Side-chain recognition between a minibinder and a transcriptional repressor

The target is a transcriptional repressor from Eubacteriales.

Target sequence: MPKYMTKQRKLLTDYLTQHIDENLSAGQIAQALSDTISKSAVYRNLSDMEAEGKLHRVATGGNREAIYRYSGGATCSQSLHLSCKKCGKTVHMQKQLADRLVDKVAESDDFAIDKGETVIYGICAGCQNK

Starting minibinder sequence: SSPFEELLIILAEFAAKRGIMSKEEYLEKYKDKVKELEAEGFDPYDIAIVFYAEGKYIVDPDDWKEVKEKAKELEN

Backbone model:
């Protein structure tokens, strides 16, 4: 069923889709779109989309920034995300490796990792050499 | 007191309940950020959204529904 979207919601959704493999903070999104959407409108739309189930917010605890993931990406549910704490770049773990890791944790700890809701934080190769 | 001060107090109370920092420490740490957002045209409800959305202002996700409801009451 097609739904009508405001111009602001469409611009935001297009941005999120173009960056579906990235960990995006609310501040990054608001700044990136600040020339076309007011910052308060970006924050309101993010909150509304989260409440509608179209967007997932992952709080990192303490004073760390929360990140947002758009729910339209099947890739996010099929693999584990690796996120660099320094630059914020996200890549997908190779599927075979992710599947083996999930299986081994289930075997050793009787724990079912939720790949879609899991982000593994670390330092990418580029940031390790700084 | 202004609704912006009331919002800051609400946020500080939730942070203190979680044992993250005292209410006094929270008020001093975030008073200027609330004033900054007020000057940019954010109302108290929008400021609560910013604090929740950015995560780094210590709004626990489990508290967000209650924080949001209390912040909405300040709009009137």
């Amino acid at each position: 069923m097609p739904k009508y979207m405001t111009k602001q919601r469409k611009l935001l959704t297009d941005y999120l889709t173009q960056h579906i493999d990235e960990n995006l903070s609310a501040g990054q999104i608001a700044q990136a779109l600040s020339d076309t959407i007011s910052k308060s409108a970006v924050y309101r739309n993010l909150s509304d989309m989260e409440a509608e189930g179209k967007l997932h917010r992952v709080a990192t605890g303490g004073n760390r920034e929360a990140i947002y993931r758009y729910s339209g990406g099947a890739t996010c549910s099929q693999s584990l995300h690796l996120s660099c704490k320094k630059c914020g770049k996200t890549v997908h773990m190779q599927k075979q490796l992710a599947d083996r890791l999930v299986d081994k944790v289930a075997e050793s700890d009787d724990f079912a990792i939720d790949k879609g809701e899991t982000v593994i934080y670390g330092i990418c190769a580029g940031c390790q050499n700084k | 007191s202004s609704p912006f001060e009331e919002l800051l107090i609400i946020l500080a109370e939730f942070a203190a309940k979680r044992g993250i920092m005292s209410k006094e420490e929270y008020l001093e740490k975030y008073k200027d950020k609330v004033k900054e957002l007020e000057a940019e045209g954010f109302d108290p409800y929008d400021i609560a959204i910013v604090f929740y959305a950015e995560g780094k202002y210590i709004v626990d996700p489990d508290d967000w529904k209650e924080v949001k409801e209390k912040a909405k009451e300040l709009e009137n």

All structures here are computer models, and every effect on binding is predicted from them rather than measured.

The first variant changes the binder's alanine 53 to phenylalanine and is predicted to bind worse than the starting design, which remains the baseline. Ala53, in the binder's third helix, rests against the target's Tyr43 and Tyr68. The phenylalanine also reaches Ala26, Leu46, Ser47 and Glu50, and its backbone hydrogen bonds to Tyr68. Added contact is evidently not enough, perhaps because a broad, rigid ring fits this space awkwardly.

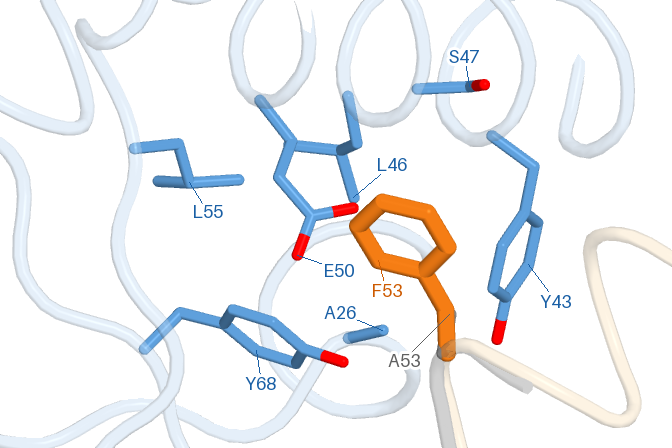
Alanine 53 to phenylalanine near the target's Tyr43, Leu46 and Tyr68, with the old side chain in gray, the new one in orange and target residues in blue. Dashes in these pictures mark polar contacts in a single prediction; the discussion ignores those that don't recur across predictions.

Mutating tyrosine 52 to glutamate is expected to reduce affinity sharply. In the baseline, Tyr52 lies against the target's Glu50 and Arg57, hydrogen bonding to the former and, through backbone, to the latter. The variant cannot be placed reliably on the target. Glutamate removes the aromatic surface and would bring a negative charge close to Glu50, and either change could be responsible.

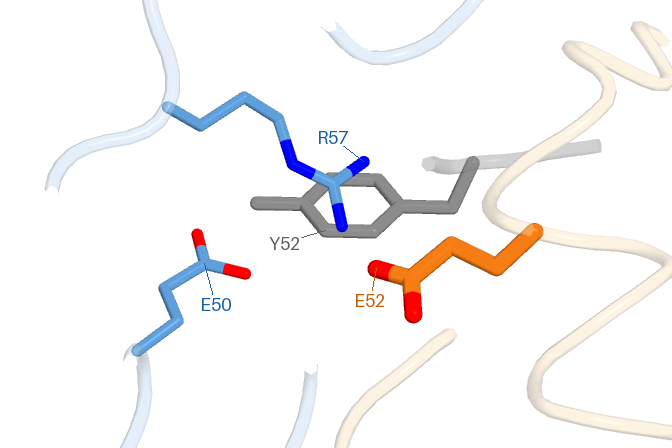
Tyrosine 52 to glutamate, with the target's Glu50 and Arg57.

For valine 59 to tyrosine, the predicted effect is negative. This binder loop position has no persistent contact as valine, and the tyrosine only grazes the target's Ala59. Elsewhere, the binder's Asp43 loses its salt bridge to the target's Arg44, while its Glu40 gains one to Lys39. These offsetting changes do not clearly explain the decline.

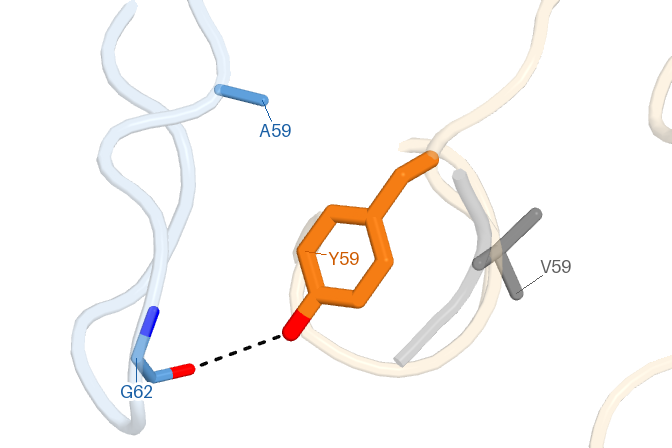
Valine 59 to tyrosine, with the target's Ala59 and Gly62.

The variant carrying valine 50 to leucine underperforms badly in silico. Val50 sits in the third helix against the target's Tyr43, and with leucine the model finds no dependable binding arrangement. Both residues are hydrophobic, so the likely issue is shape: leucine is longer and branches farther from the backbone, which may crowd the tyrosine.

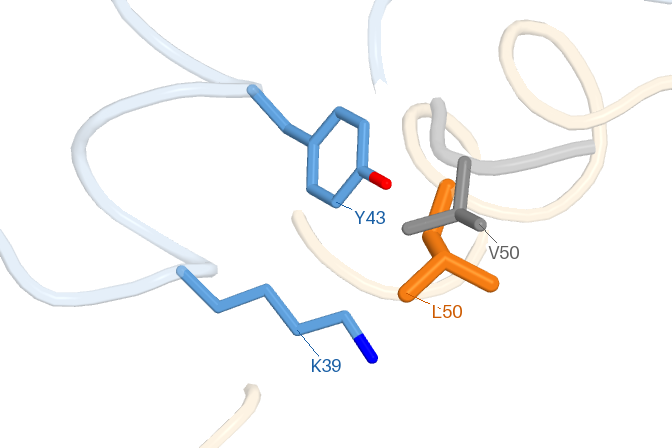
Valine 50 to leucine, with the target's Lys39 and Tyr43.

Changing lysine 56 to arginine is expected to reduce affinity. The lysine, in the loop after the third helix, brushes the target's Asn63 and Arg64, whereas arginine forms a salt bridge with the target's Glu65. The contacts do not account for the loss, although exposed ion pairs often yield little because water already solvates both charges well.

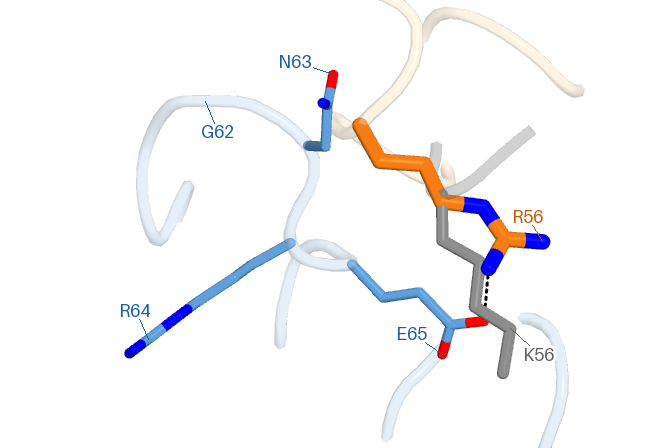
Lysine 56 to arginine, with the target's Asn63, Arg64 and Glu65.

With glutamate 54 mutated to aspartate, the design is predicted to bind better, and it becomes the baseline. Both residues hydrogen bond to the target's Tyr43 and make a main-chain hydrogen bond with Ala66, but aspartate also nestles against Tyr43. Nearby, the backbone of the binder's Ala53 gains a hydrogen bond to Tyr68, and its Lys56 meets the target's Glu65. The shorter side chain probably lets this end of the helix settle closer.

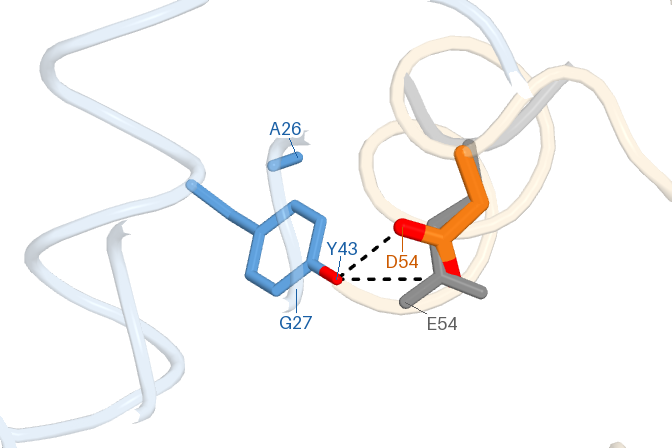
Glutamate 54 to aspartate, with the target's Ala26, Gly27 and Tyr43.

The predicted effect of glutamate 40 to asparagine is strongly negative. In the current baseline, Glu40 of the second helix forms a salt bridge with the target's Lys39. The shorter, neutral asparagine makes no lasting contact, and the binder's Ala53 now touches Tyr68 without the backbone hydrogen bond. Losing the charge pair plausibly loosens the wider interface.

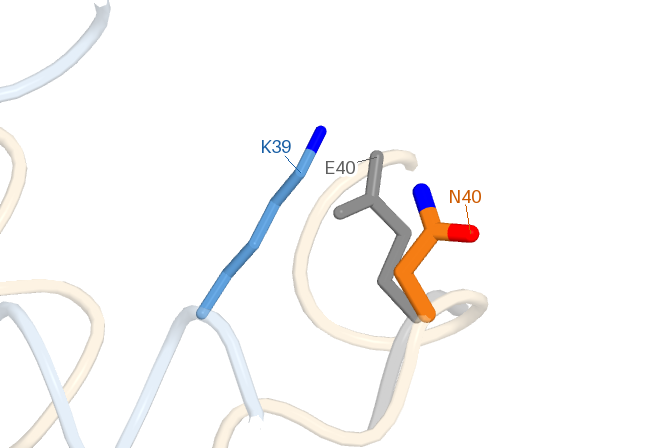
Glutamate 40 to asparagine, with the target's Lys39.

Aspartate 46 to asparagine gives a variant predicted to bind much worse. Asp46, in the third helix, leans on the target's Arg44 and forms a salt bridge with it. Asparagine is nearly the same size but uncharged, and the modelled placement becomes uncertain, which suggests that the charge is what matters.

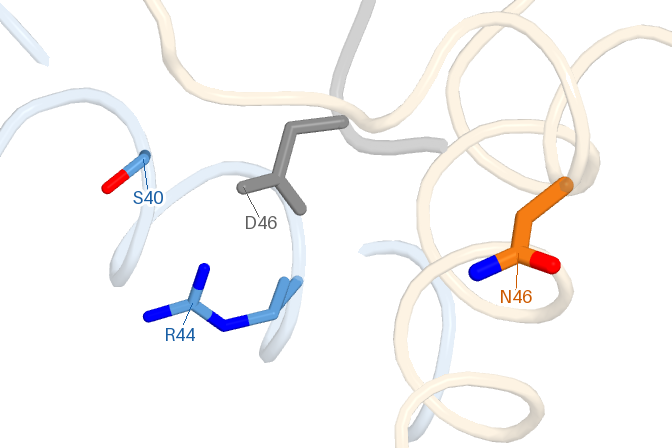
Aspartate 46 to asparagine, superimposed on the baseline pose, with the target's Ser40 and Arg44.

A large drop in affinity is expected from isoleucine 49 to methionine. Ile49 extends from the third helix to the target's Tyr43, Arg44 and Ser47, while the variant has no well-defined position on the target. A compact, branched side chain may fill this surface in a way that a slender, flexible one cannot.

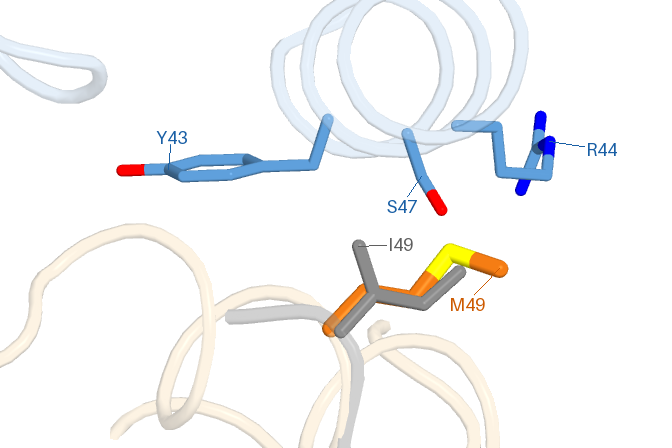
Isoleucine 49 to methionine, with the target's Tyr43, Arg44 and Ser47.

Mutating phenylalanine 42 to histidine has a strongly negative predicted effect. From the loop before the third helix, Phe42 covers the target's Lys39 and Ser40. With histidine, no trustworthy complex emerges. The smaller, more polar ring is presumably a poorer partner for the hydrocarbon portion of the lysine.

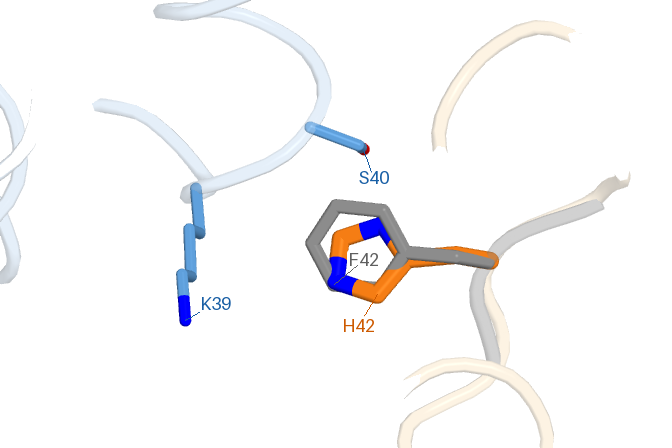
Phenylalanine 42 to histidine, overlaid on the baseline pose, with the target's Lys39 and Ser40.

Alanine 53 to methionine is expected to enhance affinity greatly, and this variant becomes the baseline, retaining Asp54. Methionine keeps alanine's contact with the target's Tyr43 and the backbone hydrogen bond to Tyr68, and adds packing against Leu46, Ser47 and Tyr68. Phenylalanine reaches these residues too, in the starting design, so the advantage probably lies in flexibility: an unbranched nonpolar chain can bend to follow the pocket.

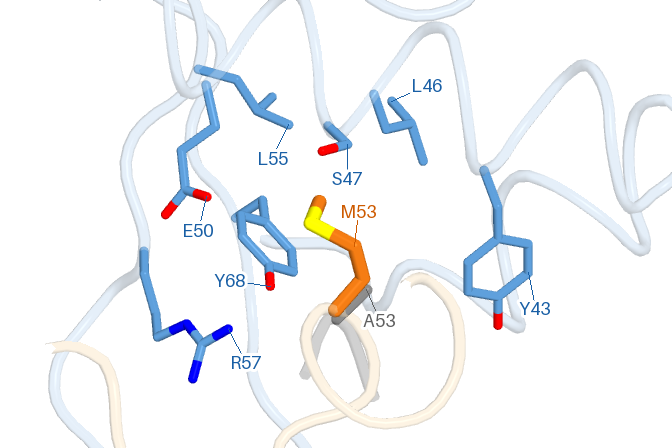
Alanine 53 to methionine, with the target's Tyr43, Leu46, Ser47 and Tyr68.

Reversing a charge with lysine 65 to glutamate leaves predicted binding about the same, and the mutation is not kept. This position in the binder's fourth helix does not engage the target with either side chain, which probably explains the indifference.

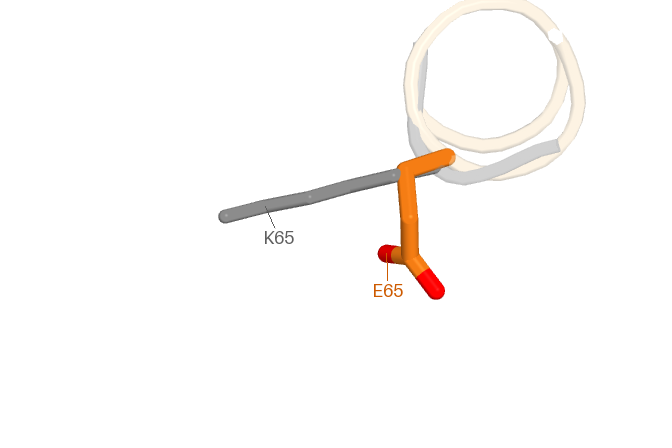
Lysine 65 to glutamate, with no target residue near enough to be drawn.

For glutamate 75 to aspartate, the predicted effect is essentially neutral, and the baseline stands. The mutation preserves the charge near the binder's C-terminus, and neither residue makes a consistent contact with the target.

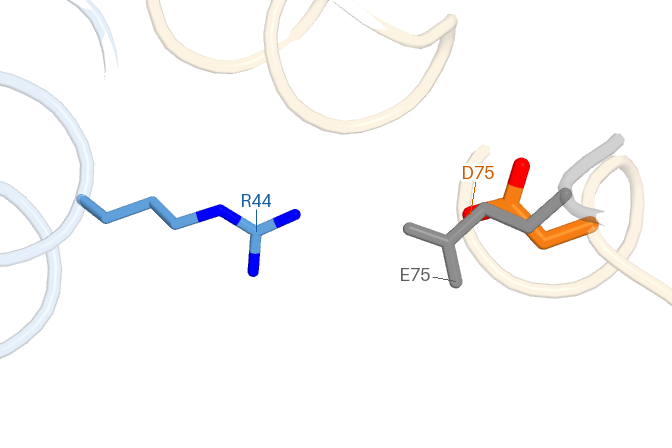
Glutamate 75 to aspartate, with the target's Arg44.

Methionine 53 to lysine underperforms the baseline in silico by a wide margin. Where methionine fits among the target's Tyr43, Leu46, Ser47 and Tyr68, the lysine variant yields no convincing docked structure. Lysine is also long and flexible, so the probable cost is burying its charged tip in largely nonpolar surroundings.

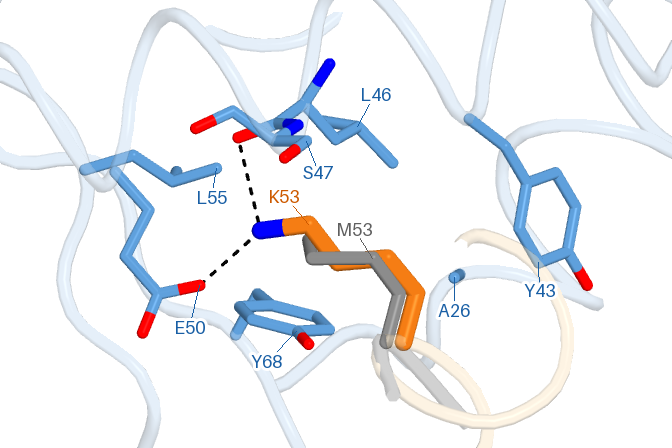
Methionine 53 to lysine, with the target's Tyr43, Leu46, Ser47 and Tyr68.

Lysine 56 to arginine, now alongside Met53 and Asp54, is expected to leave affinity roughly unchanged and is not adopted. Arginine turns glancing contacts with the target's Arg64 and Glu65 into firmer packing and a salt bridge to Glu65, and the binder's Asp46 gains contact with Ser40. However, the binder's Glu40 loses its bridge to Lys39, and Asp54 disengages from Tyr43. Gains and losses may cancel; in neither background does the new ion pair bring a predicted benefit.

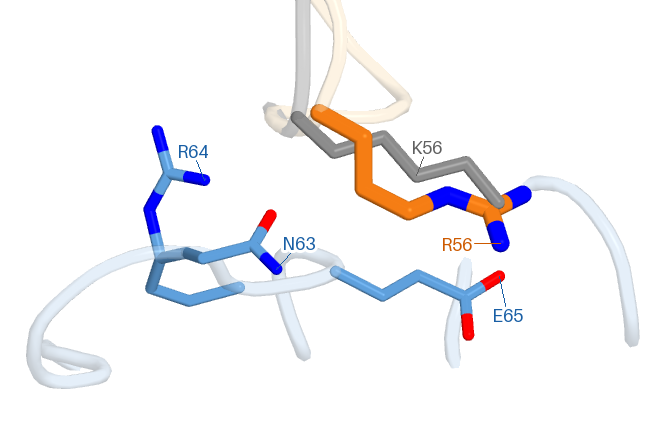
Lysine 56 to arginine, with the target's Asn63, Arg64 and Glu65.

The variant with aspartate 46 to glutamine is predicted to bind worse. The salt bridge to the target's Arg44 gives way to simple contact with Ser40. Both neutral amides thus fall short at this position, supporting the inference that Arg44 needs a negatively charged partner.

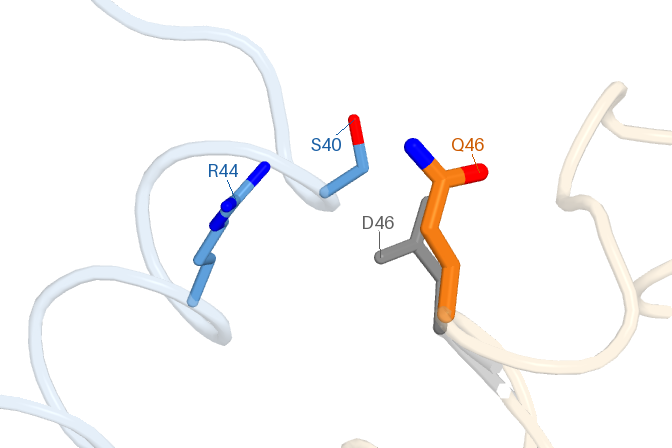
Aspartate 46 to glutamine, with the target's Ser40 and Arg44.

Mutating glycine 55 to phenylalanine is expected to reduce affinity. Gly55, just past the third helix, skims the target's Arg57, Arg64 and Ala66, while phenylalanine only brushes Arg64. The binder gains contacts from Phe42 to Tyr43 and from Asp46 to Ser40, plus a hydrogen bond from Asp54 to the Gly27 backbone. It loses the Glu40 bridge to Lys39 and the packing of Tyr52 against Arg57. The bulky ring appears to shift the binder without finding a pocket of its own.

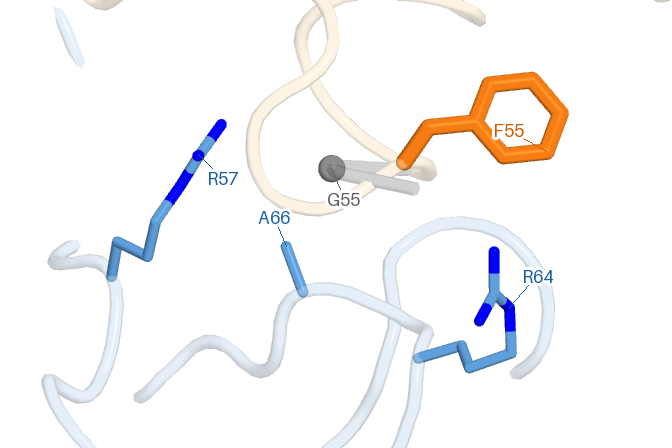
Glycine 55 to phenylalanine, with the target's Arg57, Arg64 and Ala66.

With methionine 53 changed to proline, the design is predicted to bind far worse, and its placement on the target is unreliable. Proline is too short to reproduce methionine's reach to the target's Leu46 and Ser47. It also lacks an amide hydrogen and may distort the helix where the backbone bonds to Tyr68.

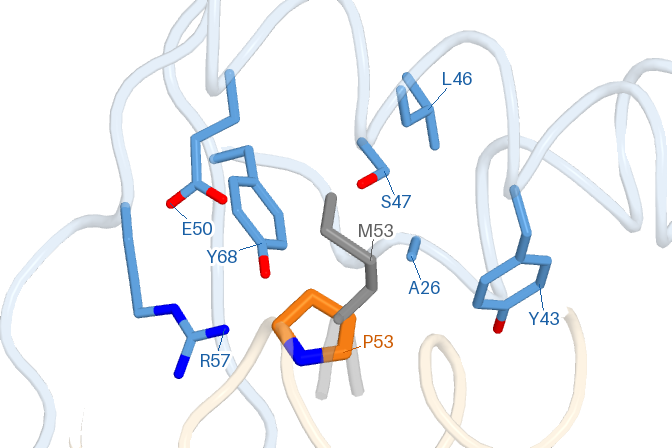
Methionine 53 to proline, superimposed on the baseline pose, with the target's Tyr43, Leu46, Ser47 and Tyr68.

Isoleucine 49 to methionine, tested on the Met53 baseline, again has a strongly negative predicted effect. This time contacts can be compared: methionine still touches the target's Tyr43 but exchanges Arg44 for Ser47, and the binder's Glu40 loses its salt bridge to Lys39. The result in both backgrounds points to a preference for isoleucine's shape.

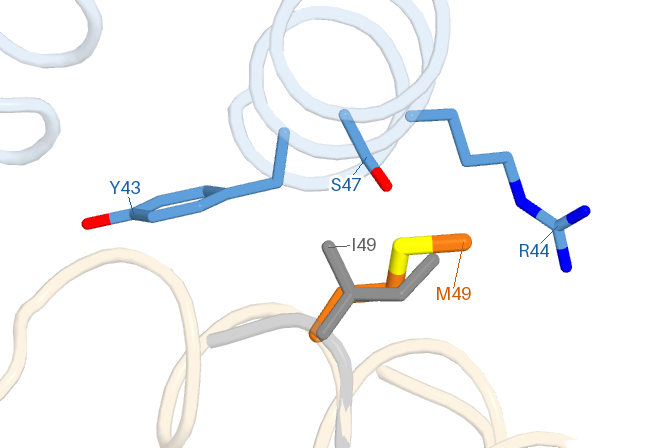
Isoleucine 49 to methionine, with the target's Tyr43, Arg44 and Ser47.

The best design overall carries two mutations, glutamate 54 to aspartate and alanine 53 to methionine. It far outperforms the starting design in silico, and its interface is modelled with confidence.

Final sequence: SSPFEELLIILAEFAAKRGIMSKEEYLEKYKDKVKELEAEGFDPYDIAIVFYMDGKYIVDPDDWKEVKEKAKELEN

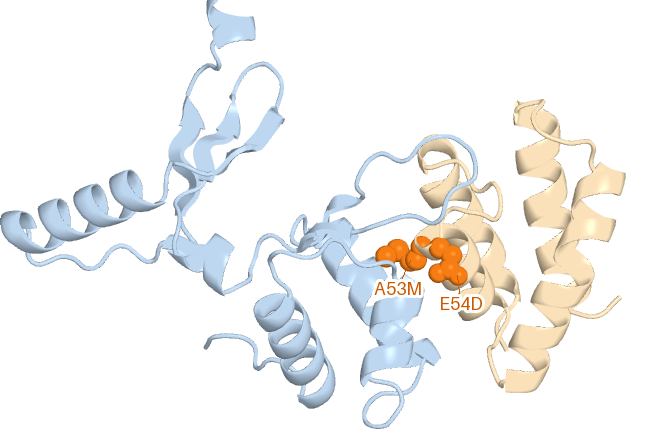
The final complex, with the target in pale blue, the binder in pale orange and the side chains that differ from the start as orange spheres.

The predictions favor a binder whose third helix fits closely around the target's Tyr43. Binder position 53 does best with flexible, nonpolar methionine, reaching Leu46, Ser47 and Tyr68. Compact, branched Ile49 and Val50 adjoin it, and the short Asp54 hydrogen bonds to Tyr43 while its backbone pairs with Ala66. Around this core, the models favor aromatic Tyr52 against the target's Glu50 and Arg57, hydrophobic Phe42 over Lys39 and Ser40, and acidic side chains at binder positions 40 and 46 to meet Lys39 and Arg44.

The predictions argue against neutralizing those two acids, making 42 more polar or 52 acidic, placing longer chains at 49 or 50, putting phenylalanine, lysine or proline at 53, and adding bulky rings at loop positions 55 and 59. Arginine at 56 and the changes at 65 and 75 offer no computed gain. Like charges remain close between the binder's Lys33 and the target's Lys39, and between the binder's Asp54 and the target's Glu65; whether relieving them would help is untested.